The target is the ATP-dependent Clp protease adapter protein ClpS from Actinomycetes.

Target sequence: MTQPTSSPAPSEEQTSAPSWRTVVHDDPINLMSYVAWVFESYFGFDAMTANRLMMEVHTRGRAVVSSGSREAMETDVQAMHTYGLLATIEGDS

Starting nanobody, numbered sequentially along the chain: QVQLVESGGGMVQPGGSLRLSCAASGFSVSIFPMSWVRRAPGKGPEWVSTIMARGGSKSYADSVKGRFTISRDNAKNTLYLQMNSLKPEDTALYYCARMDFDIDTGPFEHWGQGTQVTVSS

Computed backbone of the complex, before any changes:
Amino acid sequence: MTQPTSSPAPSEEQTSAPSWRTVVHDDPINLMSYVAWVFESYFGFDAMTANRLMMEVHTRGRAVVSSGSREAMETDVQAMHTYGLLATIEGDS
Amino acid sequence: QVQLVESGGGMVQPGGSLRLSCAASGFSVSIFPMSWVRRAPGKGPEWVSTIMARGGSKSYADSVKGRFTISRDNAKNTLYLQMNSLKPEDTALYYCARMDFDIDTGPFEHWGQGTQVTVSS
């Protein structure tokens, strides 16, 4: 889904351990420029990556913005909620 | 509602140390990148250091590398700047800053009132 991903280096299929994802969803309130700014500010993405993910949220209704341990993804989801974005955690089991 | 209050400044001799604190309220210091900025008398603002929200990576201006350390205590919601080997050119009013976003102006920095550091022989 995400290319390139915000996660630690993606490796060949991640079947050796469960992987969790943070998903940001489209919402009717937040400006696209704000969403991109949040992606840059919290995750540290460059402008190109942040805009691509923001466009994915806008055009596809959702984008995966990070992946990793359940605890790390719960932290990322809470951060997105703090910024006022809609976000959920998904398991990869 | 966002409030930043700096403290810990004072007068020290060259070679001395100080630790500045920035008490934050209205937001979590772990969620936003946080910076220290200083302003010497008669000069404009000079970026000193930043700690990133995710992963906590740290960066420093060349003039302070190896002498200053940025850190935070998430439980106390407080940002710190440990300043060692202080020099007279470090004399300045030190501010902590958070980036905010406004619909009309875009990104901007929110600053506290500052804490004065004076290094004199």

All structures and outcomes here are computed predictions, and none has been confirmed by experiment.

Round 1 makes two replacements in the nanobody, D to Y at position 100 and I to D at position 103. The predicted verdict is stabilizing for binding, and the variant becomes the incumbent. Both positions lie in CDR3. Residue 100 only grazes target W37 before and after, and residue 103 stays against target L31, so the contacts do not explain the gain or show which replacement supplies it.

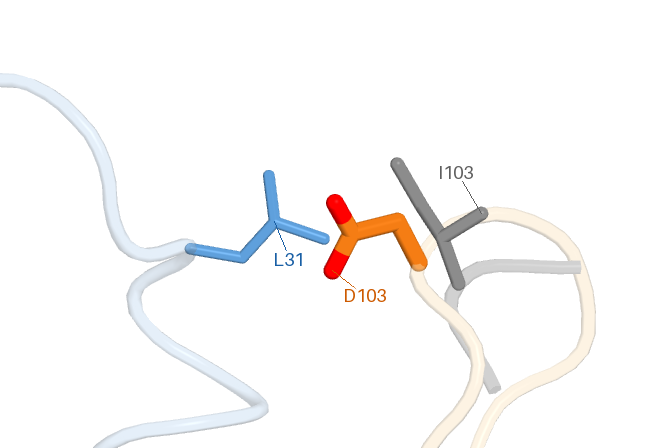
I to D at position 103, with the old side chain in gray, the new one in orange and target L31 in blue. The close-ups each come from a single predicted structure, whose polar contacts are dashed; the text goes by what most predictions agree on, which may be fewer bonds.

Round 2 combines F to M at position 32 with D to I at position 103. According to the structural model, the pair greatly decreases binding. In the incumbent, F32 of CDR1 rests on target Y83 and D103 on target L31, but the variant cannot be placed reliably. Since the starting design docks with I103, losing the aromatic ring at 32 is the likelier cause.

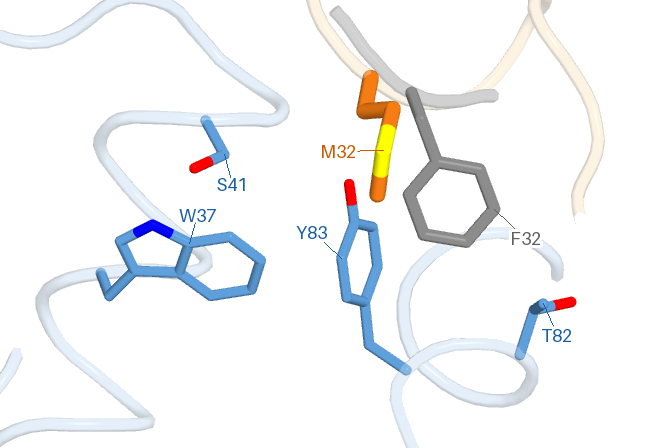
F to M at position 32, beside target W37, S41, T82 and Y83.

Round 3 builds M to Y at position 52 into the incumbent. The variant is predicted to be a far weaker binder, with no dependable pose. M52, in CDR2, only brushes target E40, S41 and G44. Light contact need not mean spare room, and a rigid ring may not fit where flexible methionine does.

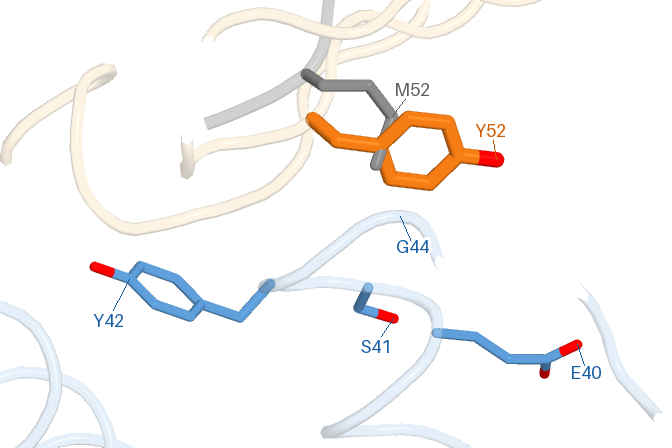
M to Y at position 52, with target E40, S41, Y42 and G44.

Round 4 tries R to Y at position 54 and Y to E at position 100. The computed verdict is strongly destabilizing for binding, and the pose becomes uncertain. R54, in CDR2, lies against target Y42 and F43 and forms a salt bridge with target D76. Tyrosine cannot supply that positive charge, a plausible cause of the loss, although the glutamate at 100 may contribute.

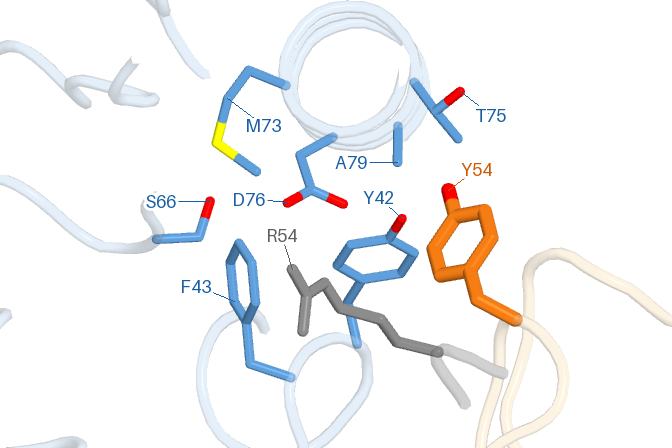
R to Y at position 54, overlaid on the incumbent's pose near target Y42, F43 and D76.

Round 5 pairs I to V at position 31 with P to T at position 33. In the model, binding falls sharply and no clear pose emerges. In the incumbent's CDR1, I31 contacts target T82 and Y83, with a backbone hydrogen bond to the latter, while P33 meets target S41. Proline may help hold the loop in shape, but this round cannot separate the replacements.

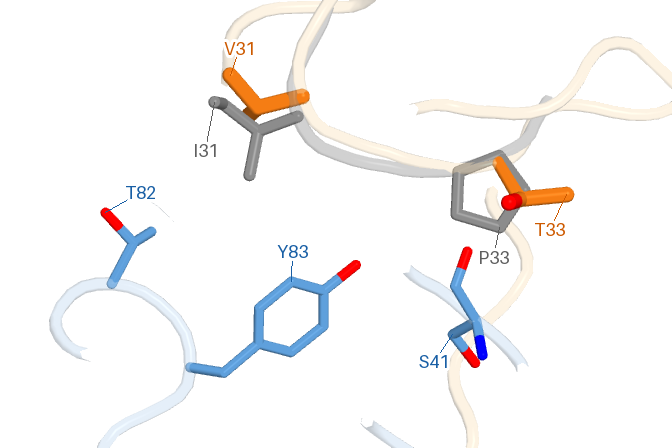
I to V at position 31 and P to T at position 33, overlaid on the incumbent's pose near target S41, T82 and Y83.

Round 6 gives the incumbent A to M at position 53 and R to D at position 54. The result is expected to bind far more weakly and has no reliable placement. The small A53 normally sits against target Y42, where methionine may be crowded. Aspartate at 54 would also put a negative charge near target D76, so either replacement could be responsible.

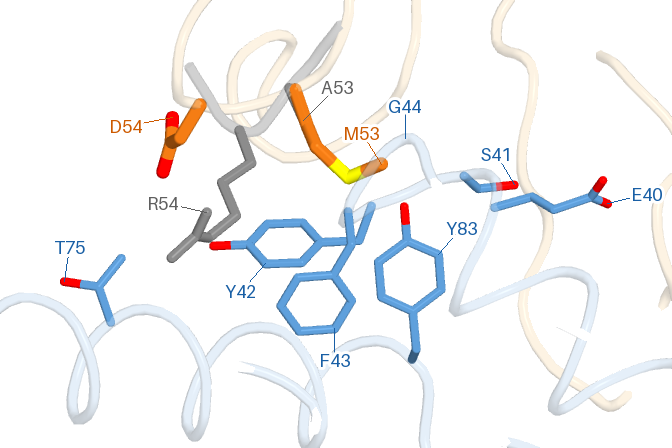
A to M at position 53 and R to D at position 54, overlaid on the incumbent's pose near target S41, Y42 and F43.

Round 7 changes F to R at position 101. The prediction is strongly destabilizing for binding. F101, in CDR3, nestles against target S33, Y34 and W37, whereas the arginine variant finds no convincing pose. This largely aromatic patch probably suits a flat ring better than a long, charged side chain.

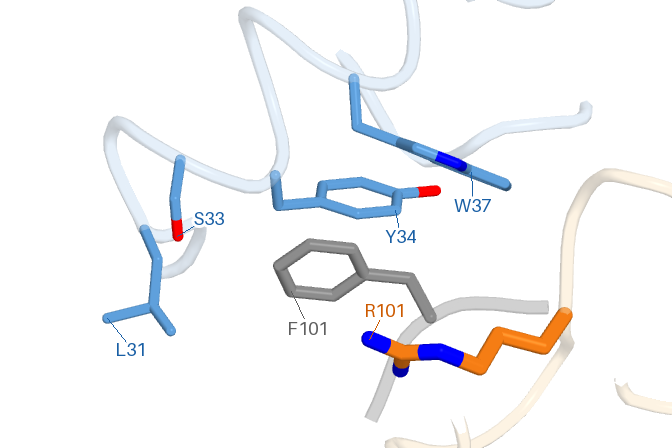
F to R at position 101, overlaid on the incumbent's pose near target S33, Y34 and W37.

Round 8 tests F to W at position 32. According to the model, this decreases binding. Tryptophan keeps the contact with target Y83, and binder A53 gains a backbone-to-backbone hydrogen bond with target S41. In CDR3, however, D103 loses target L31 and P107 loses target W37. The larger ring seems to shift the nanobody at the expense of another loop.

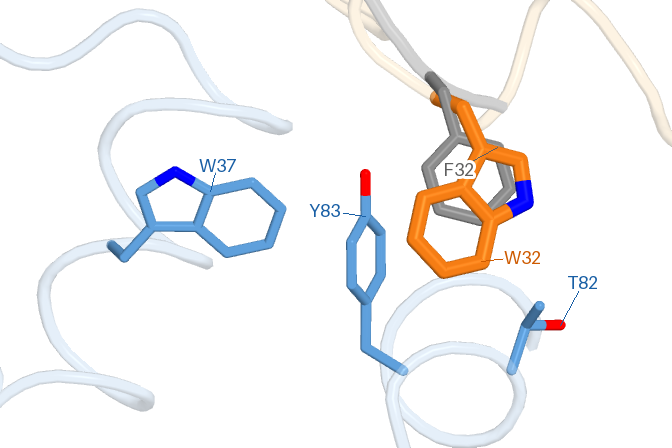
F to W at position 32, with target W37, T82 and Y83.

Round 9 introduces F to L at position 101. This variant is by far the weaker predicted binder, and its pose is unresolved. Leucine is still hydrophobic, which suggests that greasiness alone does not satisfy target S33, Y34 and W37, and that the broad face of a ring matters.

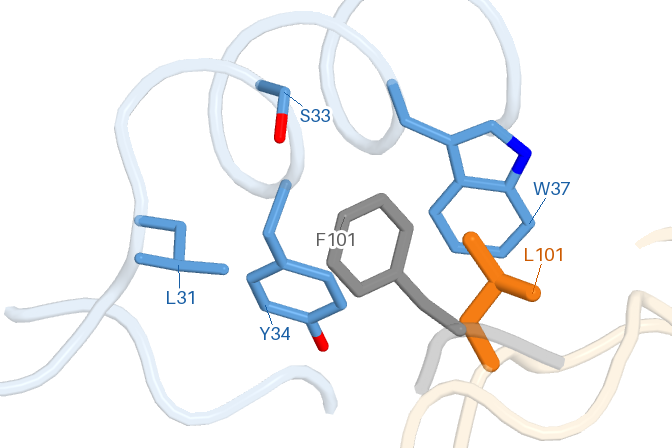
F to L at position 101, with target L31, S33, Y34 and W37.

Round 10 makes the replacements R to F at position 54 and D to L at position 103. The modelled verdict is strongly destabilizing for binding, with no trustworthy pose. Leucine might seem a natural partner for target L31, but phenylalanine at 54 gives up the salt bridge to target D76. The separate effects are unknown.

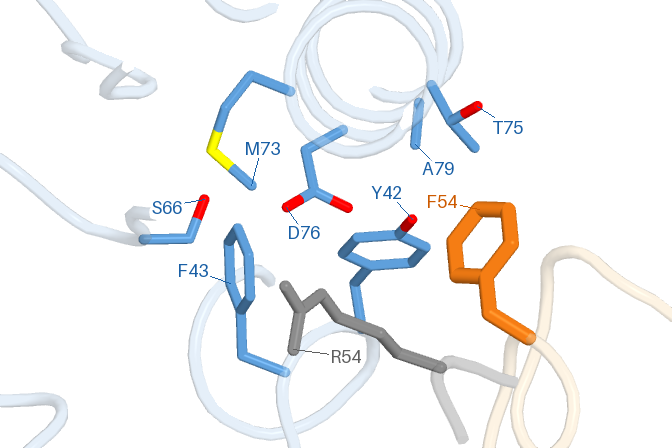
R to F at position 54, overlaid on the incumbent's pose near target Y42, F43 and D76.

Round 11 combines I to M at position 31 with R to Q at position 54. The model shows a large decrease in binding and cannot settle on a pose. Glutamine is polar, but it is shorter than arginine and has no charge to offer target D76. Methionine may also disturb the fit of residue 31 against target T82 and Y83.

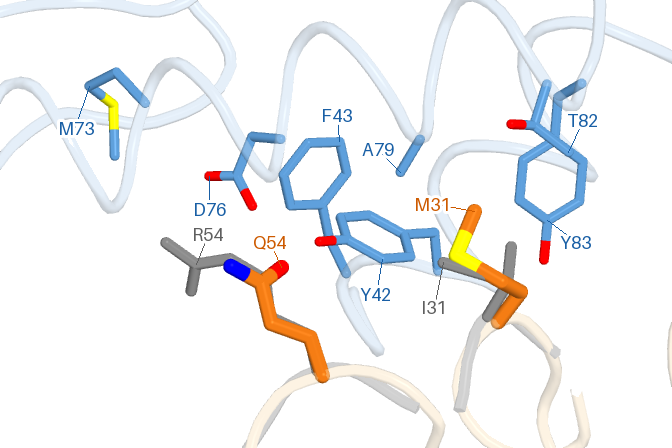
I to M at position 31 and R to Q at position 54, overlaid on the incumbent's pose near target Y42, D76, T82 and Y83.

Round 12 builds I to V at position 31 and F to Y at position 101 into the incumbent. The variant is the stronger predicted binder, and both replacements carry forward. V31 keeps its contacts with target T82 and Y83, including the backbone hydrogen bond, and adds target A79, while binder F32 now reaches target T82. Y101 preserves the ring's packing and adds a hydrogen bond to target S33. This round alone cannot assign the credit.

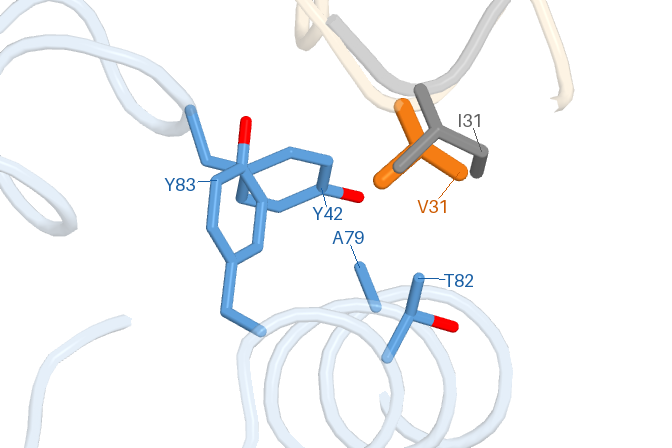
I to V at position 31, with target Y42, A79, T82 and Y83.

Round 13 changes S to P at position 28. The computed verdict is stabilizing for binding, making this the new incumbent. Serine at this CDR1 position has no lasting contact with ClpS, whereas proline rests against target T82. Its ring offers a small nonpolar surface and may also stiffen the loop in a useful shape.

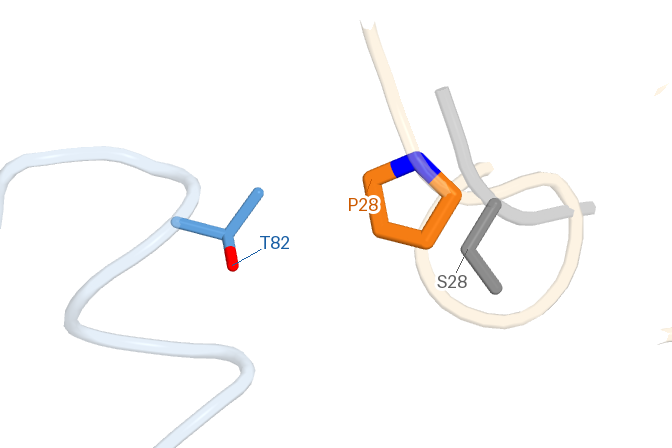
S to P at position 28, beside target T82.

Round 14 tries P to Q at position 107. According to the structural model, binding decreases. Both residues lean on target W37 from CDR3, and glutamine even adds a hydrogen bond to it, so the contacts do not account for the loss. Proline's restraint on the backbone may be worth more than the new bond.

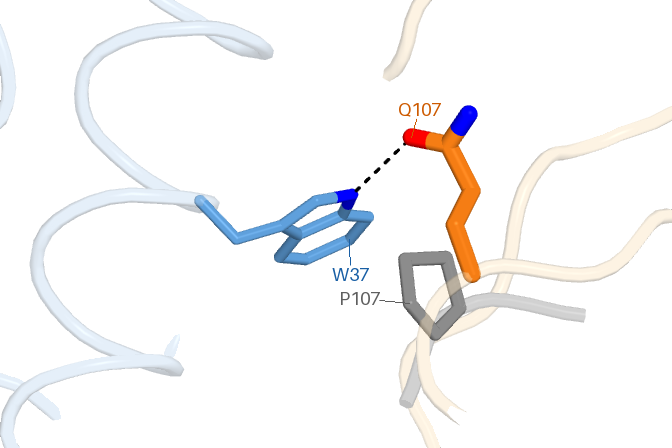
P to Q at position 107, beside target W37.

Round 15 gives the incumbent A to L at position 53. The variant is predicted to bind far more weakly and cannot be docked with confidence. Alanine meets target Y42 with only a methyl group for a side chain. Because binder R54 is retained this time, the result suggests that extra bulk at 53 is enough to disrupt the fit.

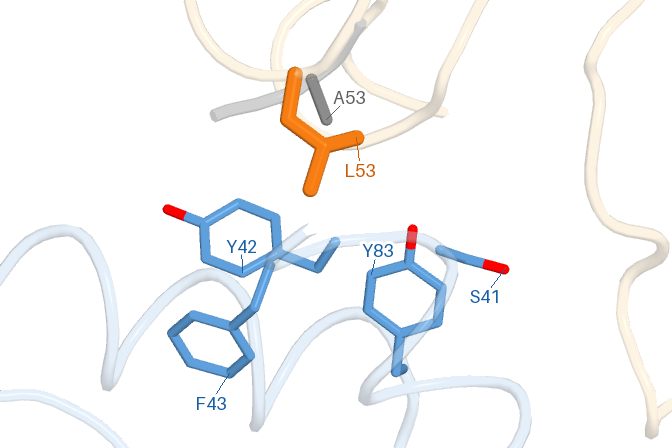
A to L at position 53, overlaid on the incumbent's pose near target S41, Y42, F43 and Y83.

Round 16 pairs R to N at position 54 with Y to A at position 100. The predicted effect is strongly destabilizing for binding, leaving no credible pose. The incumbent's R54 now has a backbone-to-backbone hydrogen bond with target Y42 alongside its packing and salt bridge, while Y100 only skims target W37. Short, neutral asparagine is therefore the likelier cause, though it is not tested alone.

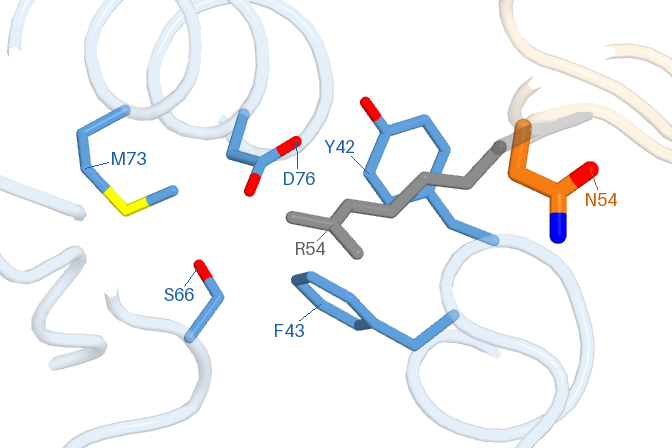
R to N at position 54, overlaid on the incumbent's pose near target Y42, F43 and D76.

Round 17 tests V to I at position 31. In the model, this reduces binding. Isoleucine keeps target A79, T82 and the backbone hydrogen bond to Y83, but trades packing on target Y83 for Y42, and binder P28 loses its contact with target T82. The smaller valine appears to let this version of CDR1 sit more snugly.

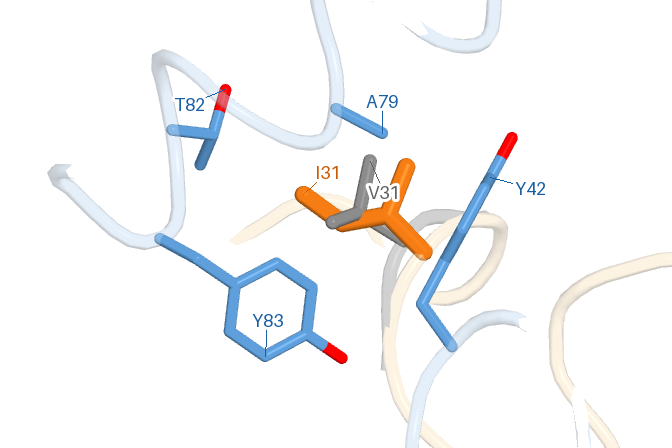
V to I at position 31, with target Y42, A79, T82 and Y83.

Round 18 builds Y to F at position 101 into the incumbent. Predicted binding is about the same, so the incumbent keeps Y101. The hydrogen bond to target S33 disappears, while packing on target S33, Y34 and W37 remains. The ring thus seems to matter more than the hydroxyl, and together with round 17 this points to valine as the likelier source of the gain in round 12.

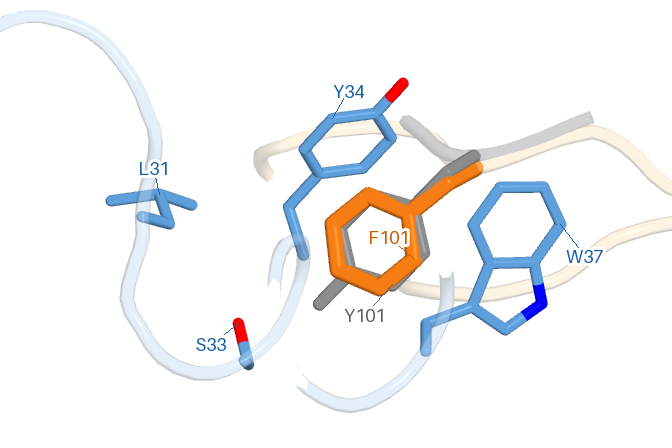
Y to F at position 101, with target L31, S33, Y34 and W37.

The best design overall is the incumbent from round 13, with a confidently modelled interface and far better predicted binding than the start. It carries S to P at position 28, I to V at 31, D to Y at 100, F to Y at 101 and I to D at 103.

Final sequence: QVQLVESGGGMVQPGGSLRLSCAASGFPVSVFPMSWVRRAPGKGPEWVSTIMARGGSKSYADSVKGRFTISRDNAKNTLYLQMNSLKPEDTALYYCARMYYDDDTGPFEHWGQGTQVTVSS

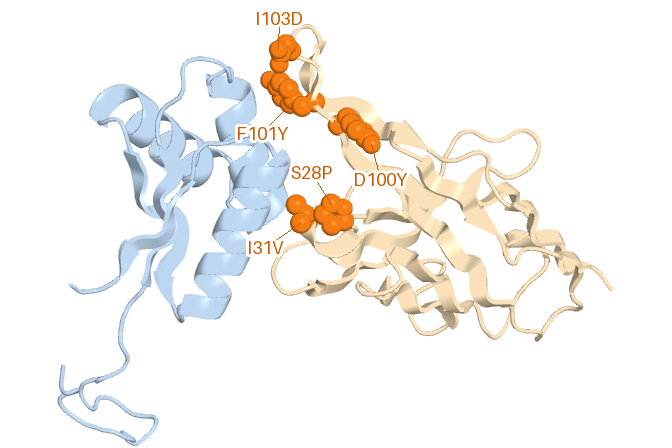
The whole final complex, with ClpS in pale blue, the nanobody in pale orange and the side chains that differ from the start as orange spheres.

Against ClpS, the predictions favor a binder that fits all three CDRs closely onto a mostly helical surface rich in aromatic residues. In CDR1 they favor proline at 28, compact valine at 31 and phenylalanine at 32, together covering target A79, T82 and Y83, with P33 retained against target S41. In CDR2 they favor a small residue at 53 beside target Y42, and arginine at 54 to lie along target Y42 and F43 and pair with D76. Every variant lacking that arginine fares far worse, although each also carries a second replacement.

In CDR3 the predictions favor phenylalanine or tyrosine at 101 against target S33, Y34 and W37, and proline at 107 against target W37. Binder Y100 and D103 help as a pair, for reasons the contacts leave open. The changes to avoid are added bulk at 32, 52 or 53, loss of the positive charge at 54, and a nonaromatic side chain at 101. In these models, an extra hydrogen bond is no assurance of stronger binding.